# A nanobody against a glyoxalase-like protein

The nanobody covered a patch of strands and loops on a glyoxalase-like domain-containing protein from Micrococcales, a surface that mixed phenylalanines, glycines and charged side chains. Every effect described here rests on a computed assessment of the interface, so structures and outcomes alike were predicted rather than measured.

Target sequence: MASVLAGLDHIQLPVTDLAASSAWYERLLGFRVLTDYGSSAMLRAEGGPDLMLWEAPGHSPMKLMVSGEERPVFFLRTTEIHALAERFAAEGVDVESFDDGGFALFLKFFDPDGTLLGLIQHAA

Starting nanobody: QLQLVESGGGLVQAGGSMRLSCAASRNIANYISGWHRQAPGKQRELVAKIRGDSTSYADSVKGRFTISRDNTKNTVYLQMNSLKVEDTAVYYCAAQDEYNADGYWGQGTQVTVSS

Backbone model:
């Protein structure tokens, strides 16, 4: 039986400063704010599900731990990973690693609250 | 963890043939697999890749090299025909789990094509 789901609508992240984080996601990653609800905001990139940021002062960053190793909570697809890496270096973004997987490039980085995220660029 | 071990490299005369093998420590049928090479002083380049039944090749080797795999032996092959001196390089096997961002690399095997 085929799935009755139309897709993943959005994902949610806690942030300690909604205005600062929304601006950061816009400036560094190219999201745009669709709607600001005051205590949360919905952000959109060119593709994929939307990202909802929730203001949660004092909240610990989300972590995905697999066998004692922290992994990105999700990956963002790009075709401009080298340009983004240069922007991240210039802006002081905390980059955990930048690796060549053989058929895709991976760049792991932290958002302002210490949430580990990834960029992926697939080979053509 | 996945380990990849290349074999089959060595010295060959121009115009000759050679087959490289890449033995994986476990099943890689769902991986993108393939071969890269790096000549002295040059950047590593993708030579050939296989994903399911789909193959692709760098322009410089198209028509001369053939990638294949035997999933029952967890092995990826590169058949290299009509070898040229410029094919001289260290050849690396690579595999990437399509469900994870992780990639794995072998330690490489030297191919030297003499004139």
């Amino acid at each position: 039986m085929a799935s009755v789901l139309a897709g993943l609508d959005h994902i949610q992240l806690p942030v300690t400063d909604l205005a600062a984080s929304s601006a950061w996601y816009e400036r560094l990653l190219g999201f745009r704010v669709l709607t600001d609800y005051g205590s949360s905001a919905m952000l959109r990139a060119e593709g994929g599900p939307d990202l909802m940021l929730w203001e949660a002062p004092g909240h610990s960053p989300m972590k995905l731990m697999v066998s004692g190793e922290e992994r990105p909570v999700f990956f963002l697809r790009t075709t401009e990973i080298h340009a983004l890496a240069e922007r991240f270096a210039a802006e002081g973004v905390d980059v955990e690693s930048f690796d060549d997987g053989g058929f895709a490039l991976f760049l792991k980085f932290f958002d302002p609250d210490g949430t580990l995220l990834g960029l992926i660029q697939h080979a053509a | 963890q996945l380990q990849l071990v290349e074999s089959g490299g060595g010295l060959v005369q121009a115009g000759g043939s050679m087959r490289l093998s890449c033995a994986a420590s476990r099943n890689i049928a769902n991986y993108i697999s393939g071969w890269h090479r790096q000549a002295p002083g040059k950047q590593r380049e993708l030579v050939a890749k296989i994903r399911g039944d789909s193959t692709s090749y760098a322009d410089s080797v198209k028509g001369r090299f053939t990638i294949s795999r035997d999933n029952t032996k967890n092995t990826v092959y590169l058949q290299m025909n009509s070898l040229k001196v410029e094919d001289t390089a260290v050849y690396y096997c690579a595999a990437q789990d399509e469900y994870n961002a992780d990639g794995y690399w072998g330690q490489g095997t030297q191919v030297t094509v003499s004139s």

Numbering runs sequentially along each chain, not by an antibody scheme. At the start, the binder's Ile32, Leu46, Lys49, Ala94 and Gln96 lay against the target's Phe103, while the binder's His36, Gln96 and Trp105 hydrogen-bonded to the nearby target backbone. Each candidate was compared with the current lead, initially this design.

## Around the target's Phe103

The first candidate had methionine in place of the binder's Gly34, a CDR1 residue that grazed the target's Phe103. Predicted binding deteriorated versus the current lead. The complex could not be modelled reliably, perhaps because there was no room for a side chain here.

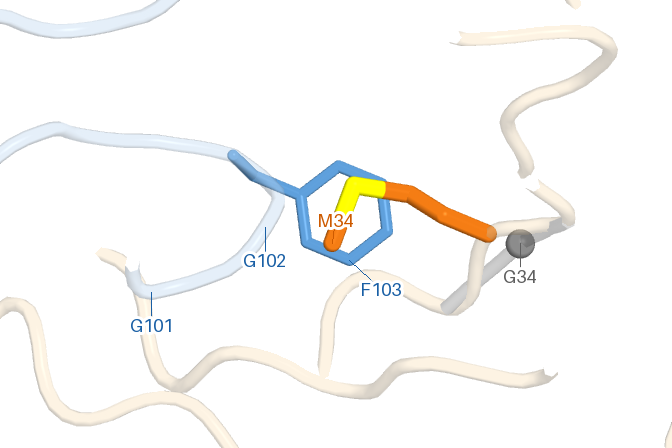
Methionine (orange) in place of Gly34 (gray), laid onto the earlier design's pose, with target Gly101, Gly102 and Phe103 in blue. These views use one predicted model apiece and draw its polar contacts as dashes; only those that persist from model to model count as bonds in the text.

Next came phenylalanine in place of the binder's Ala94, which rested on the target's Phe103 from the base of CDR3. This change was predicted to loosen binding. No dependable arrangement emerged; aromatic rings often pack well together, but this one probably lacked the space.

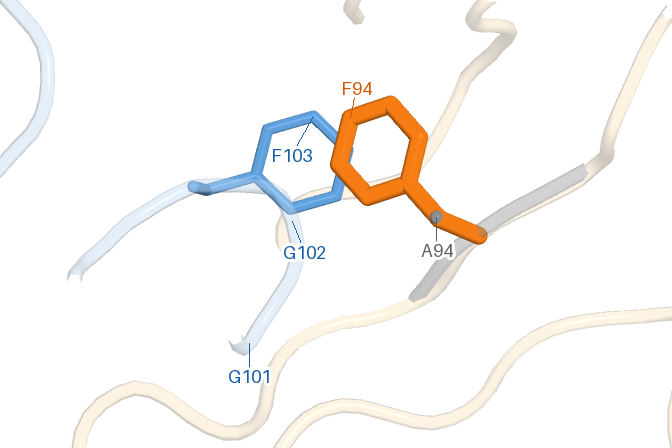
Phenylalanine in place of Ala94, laid onto the earlier pose, with target Gly101, Gly102 and Phe103.

## Along CDR3

Leucine was tried in place of the binder's Gly103, which brushed the target's Gly101. The candidate was expected to grip about as tightly as the current lead and was not kept. Leucine settled against the target's Gly102, but the binder's His36 and Trp105 lost their hydrogen bonds, and His36 its packing, suggesting an even trade. The binder's Arg51 also gained a bond to the backbone of the target's Ala123.

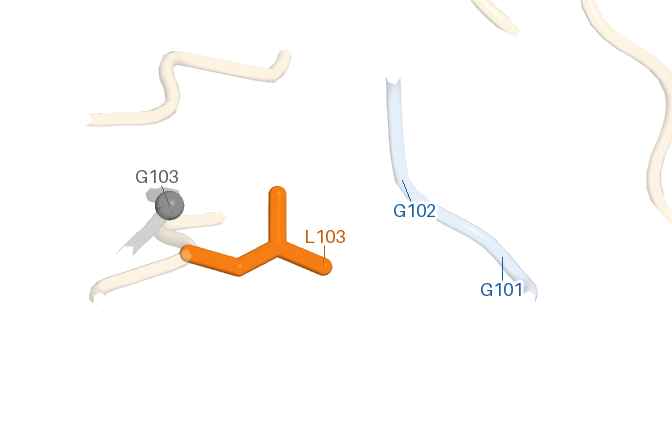
Leucine in place of the binder's Gly103, with target Gly101 and Gly102.

Isoleucine in place of the binder's Tyr104, which only skimmed the target's Gly101, yielded a candidate modelled to hold just as firmly. Isoleucine made no lasting target contact, so the ring had probably contributed little. Tyrosine stayed.

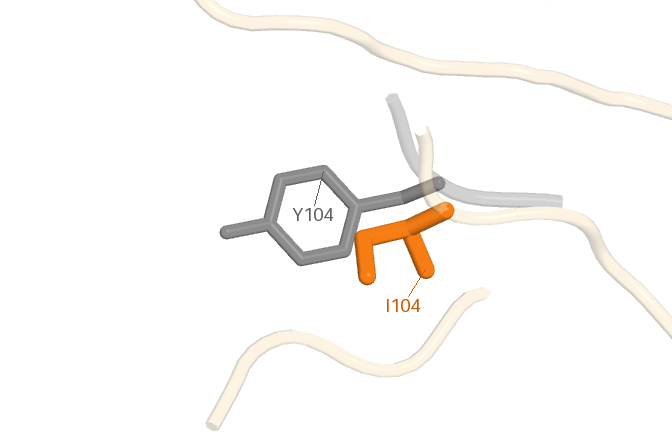
Isoleucine in place of Tyr104, with no target residue close enough to draw.

Arginine went in place of the binder's Tyr99, which had no persistent contact with the target. Predicted binding improved, and this candidate became the current lead. Arginine found no steady partner either, so the benefit may have come from a shift in CDR3. The binder's Gln96 took over from Trp105 in touching the target's Gly101, and the binder's Asn100 met the target's Arg71.

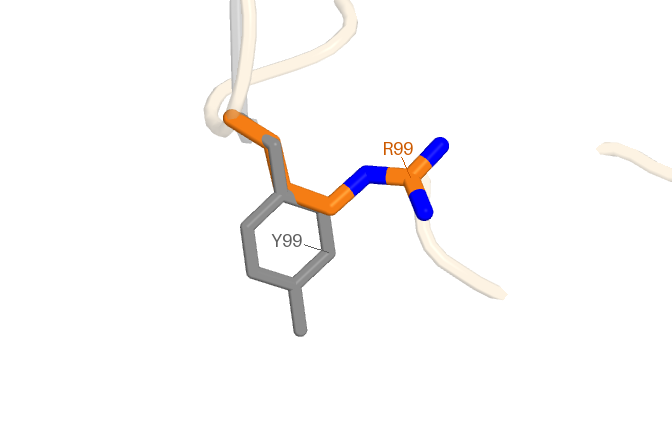
Arginine in place of Tyr99, with the old binder laid onto the new pose and no target residue near enough to draw.

## The target's loop and neighbouring strands

Alanine was put in place of the binder's Gly34, at the fringe of the target's Phe103. Engineered into the current lead, it was predicted to loosen binding greatly. No trustworthy complex formed, suggesting that even a methyl group crowded the site or disturbed a backbone shape that depended on glycine.

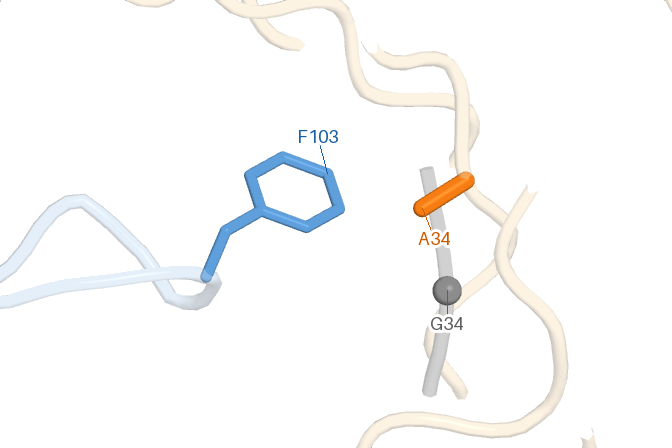
Alanine in place of Gly34, with target Phe103.

The binder's Gln96 touched the target's Gly101, Phe103 and Phe106 and hydrogen-bonded to the backbone of Phe103 and Ala104. With leucine in its place, the binder was expected to grip about as tightly, and the lead was unchanged. Leucine kept the packing without the hydrogen bonds, and the binder's Asp102 lost a salt bridge to the target's Lys108. Burying a nonpolar side chain of similar size may have offset those losses.

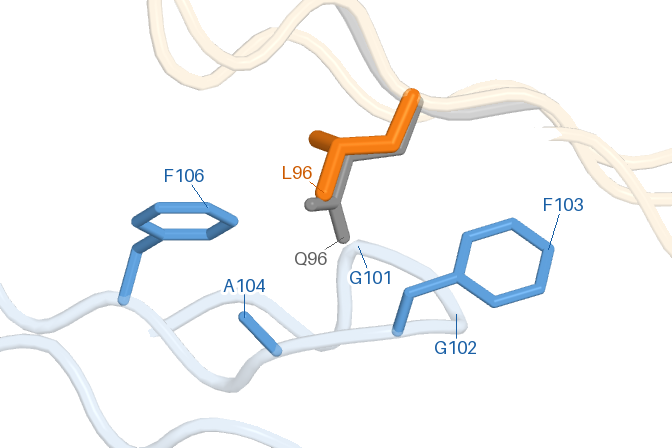
Leucine in place of Gln96, with target Gly101 through Ala104 and Phe106.

Isoleucine in place of the binder's Ala94, which lay against the target's Phe103, yielded a candidate predicted to hold far less firmly. It could not be placed with confidence. Isoleucine branches close to the backbone and likely intruded on space that the target's ring needed.

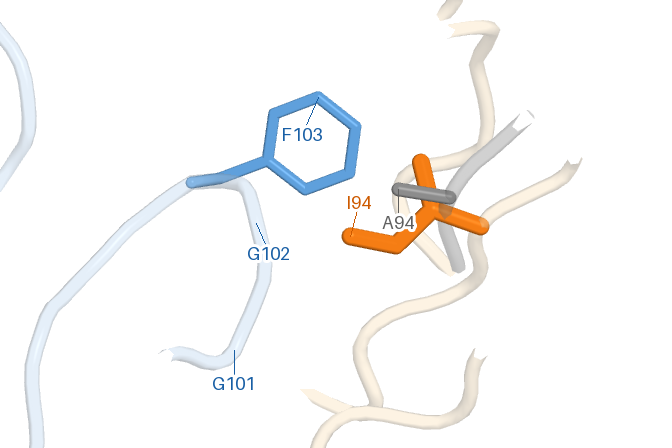
Isoleucine in place of Ala94, with target Gly101, Gly102 and Phe103.

Asparagine was tried in place of the binder's Asp102, which formed salt bridges with the target's Arg71 and Lys108. Computed binding improved, and the change joined Arg99 in the current lead. Asparagine only brushed the target's Asp99, Gly101 and Phe106, and the binder's Asn100 stopped packing against the target's Arg71. However, the binder's Gly103 backbone now bonded to the target's Asp99, and the binder's Gln96 pressed on the target's Ala104. Removing a negative charge may have eased the approach to Asp99.

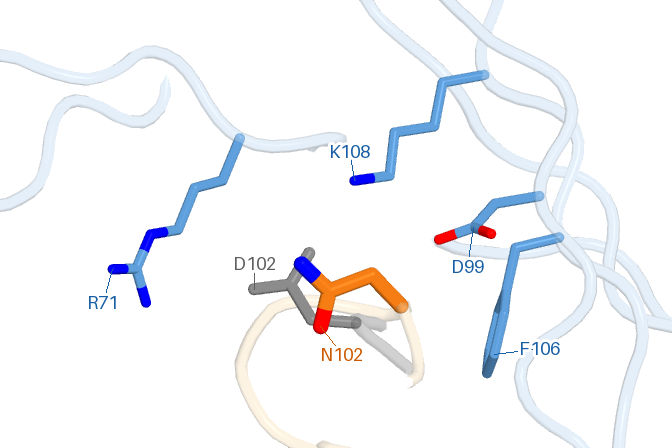
Asparagine in place of Asp102, with target Arg71, Asp99, Phe106 and Lys108.

Next came tyrosine in place of the binder's Gln96, which retained its backbone hydrogen bonds amid the target's Gly101, Phe103, Ala104 and Phe106. The change loosened predicted binding sharply and left no reliable model of the complex. A space that accepted glutamine or leucine was apparently too tight for a large, rigid ring.

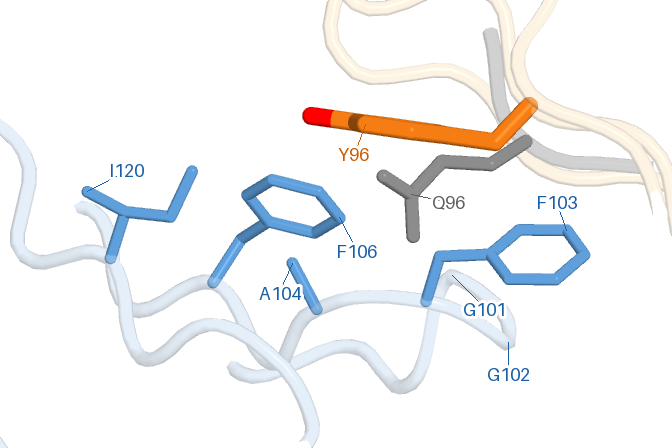
Tyrosine in place of Gln96, with target Gly101 through Ala104, Phe106 and Ile120.

Once histidine stood in place of the binder's Ala94, a packing partner of the target's Phe103, the binder was expected to grip far more loosely. Its position became uncertain. Excess bulk was again the likely cause, possibly compounded by burial of a polar ring.

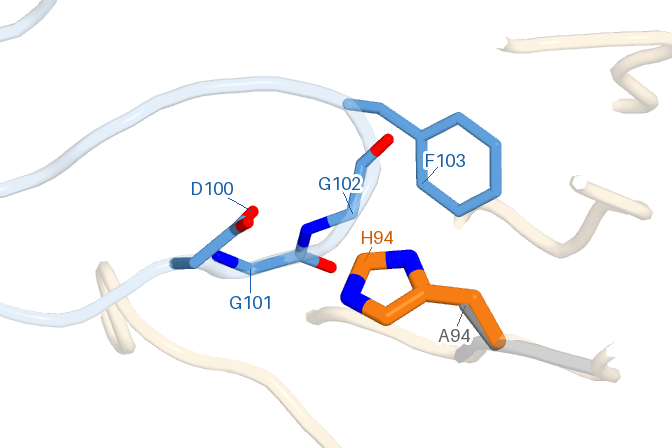
Histidine in place of Ala94, laid onto the earlier pose, with target Asp100 through Phe103.

## The CDR1 side

Leucine in place of the binder's Gly34, which scarcely reached the target's Phe103, yielded a much weaker predicted hold and no credible binding geometry. Methionine, alanine and leucine had all fared worse than glycine, implying that the difficulty lay in having a side chain at all.

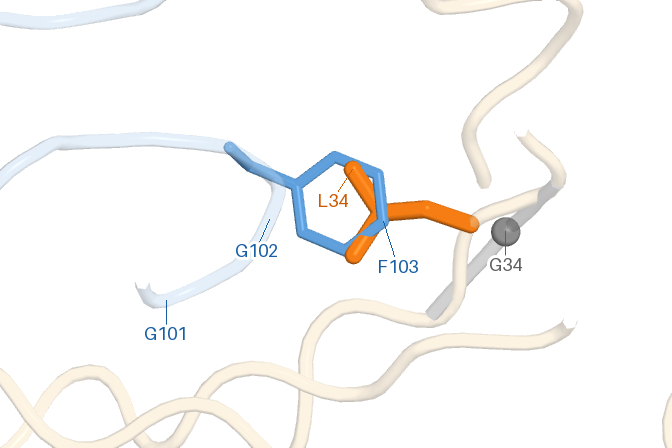
Leucine in place of Gly34, laid onto the earlier pose, with target Gly101, Gly102 and Phe103.

Isoleucine went in place of the binder's Ala29, which had no regular target partner. Predicted binding held steady, and alanine was retained. A salt bridge appeared elsewhere, between the binder's Arg44 and the target's Asp100, but isoleucine made no stable contact and presumably sat outside the interface.

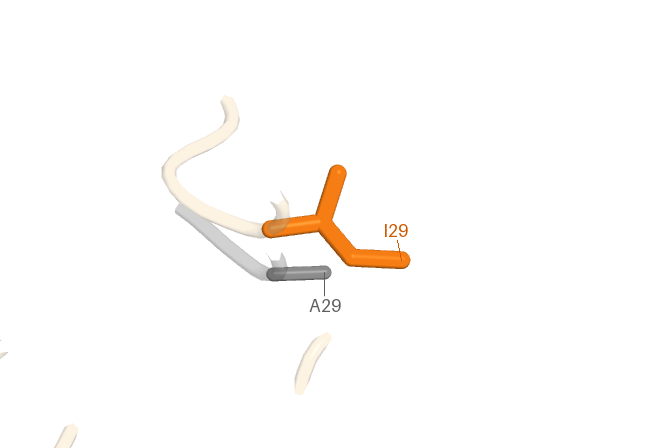
Isoleucine in place of Ala29, with no target residue close enough to draw.

Tryptophan was put in place of the binder's Ser33, which lightly touched the target's Phe103. In the current lead, this change was computed to loosen binding severely. No convincing complex was found, perhaps because the large indole displaced the binder residues surrounding that ring.

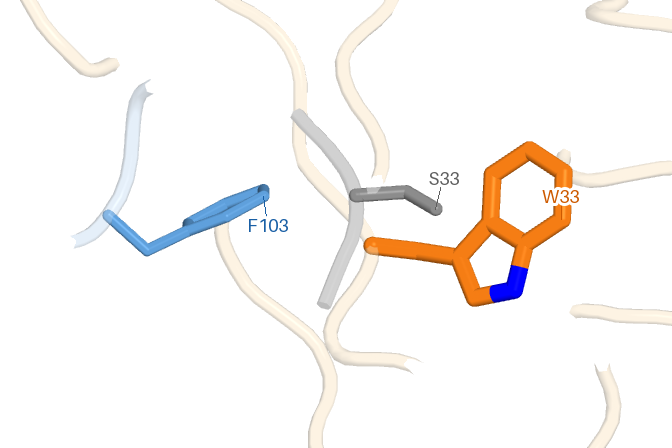
Tryptophan in place of Ser33, with target Phe103.

## Where CDR3 met the strands and loops

The binder's Ala101 sat against the target's Phe75 and Phe106. With leucine in its place, the binder was expected to grip more loosely. Leucine kept both contacts and reached the target's Ile120, but the binder's Gln96 left the target's Phe106, and the binder's Asn100 lost hydrogen bonds to the target's Arg71 and Lys108. The extra bulk probably pushed its neighbours out of position.

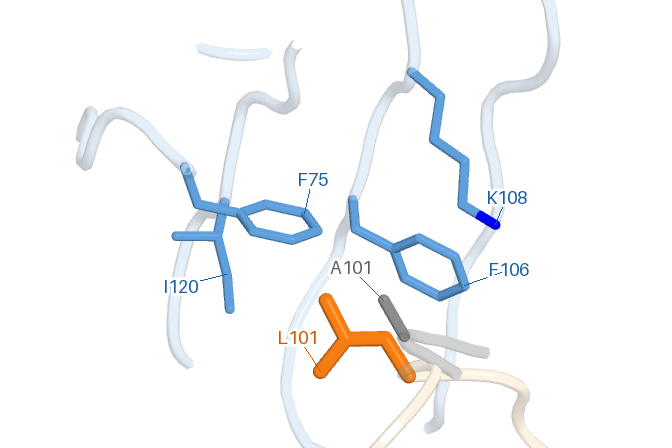
Leucine in place of Ala101, with target Phe75, Phe106, Lys108 and Ile120.

Aspartate in place of the binder's Ala94, whose methyl group met the target's Phe103, yielded a candidate modelled to hold far less firmly. Its contacts could not be established. A buried charge would be costly here, although what all the replacements shared was being larger than alanine.

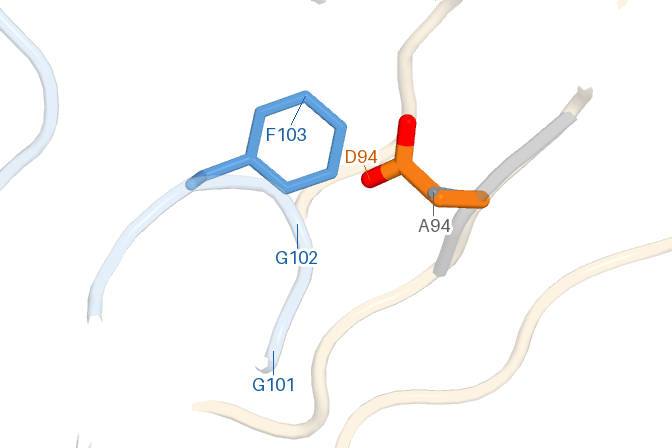
Aspartate in place of Ala94, laid onto the earlier pose, with target Asp100 through Phe103.

Arginine was tried in place of the binder's Asn100, which hydrogen-bonded to the target's Arg71 and, through its backbone, to Lys108. Predicted binding improved, and the change was kept. Arginine preserved the backbone bond and formed a salt bridge with the target's Glu69, an attraction that seemingly outweighed the nearby positive charge of Arg71.

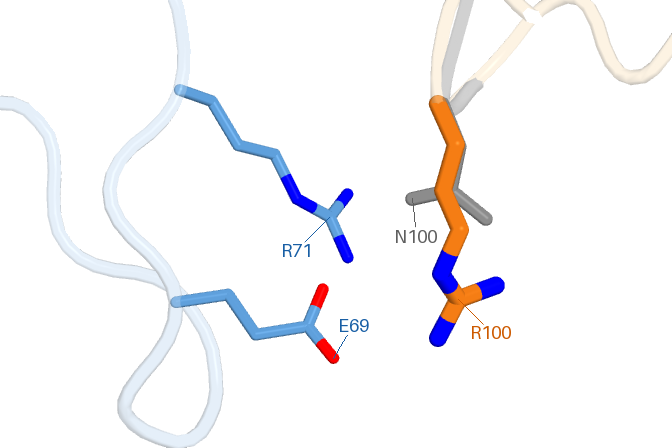
Arginine in place of Asn100, with target Glu69 and Arg71.

## The whole interface

The best design carried arginine in place of Tyr99, arginine in place of Asn100 and asparagine in place of Asp102. Its predicted binding was far better than that of the start, and its interface was modelled with confidence.

Final nanobody: QLQLVESGGGLVQAGGSMRLSCAASRNIANYISGWHRQAPGKQRELVAKIRGDSTSYADSVKGRFTISRDNTKNTVYLQMNSLKVEDTAVYYCAAQDERRANGYWGQGTQVTVSS

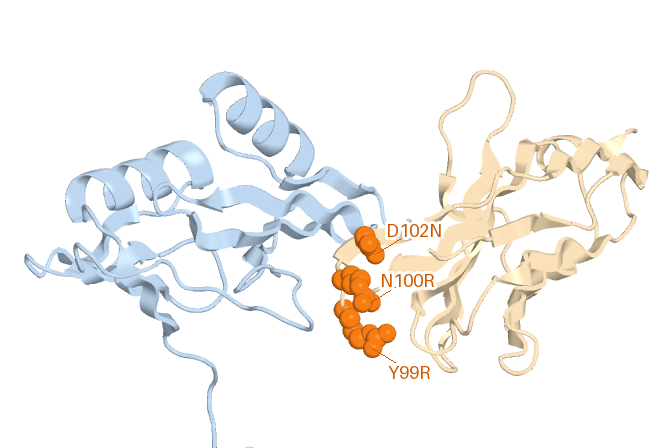
The final complex, with the target pale blue, the binder pale orange and side chains that differ from the start as orange spheres.

For this target, the predictions favored enclosing its Phe103 with the binder's Ile32, His36, Leu46, Lys49, Ala94 and Gln96. Nearby, the binder did best with glycine at 34, alanine at 94 and serine rather than tryptophan at 33, while 96 accepted glutamine or leucine but not tyrosine. The binder's His36, Gln96 and Trp105 supplied hydrogen bonds to the target backbone, and its Arg44 paired with the target's Asp100.

Along CDR3, the predictions favored a small alanine at 101 against the target's Phe75 and Phe106, arginine at 99, another arginine at 100 within reach of the target's Glu69, and neutral asparagine at 102 beside the target's Asp99. They argued against aspartate at 102, even with salt bridges available, and most strongly against added bulk around the target's Phe103.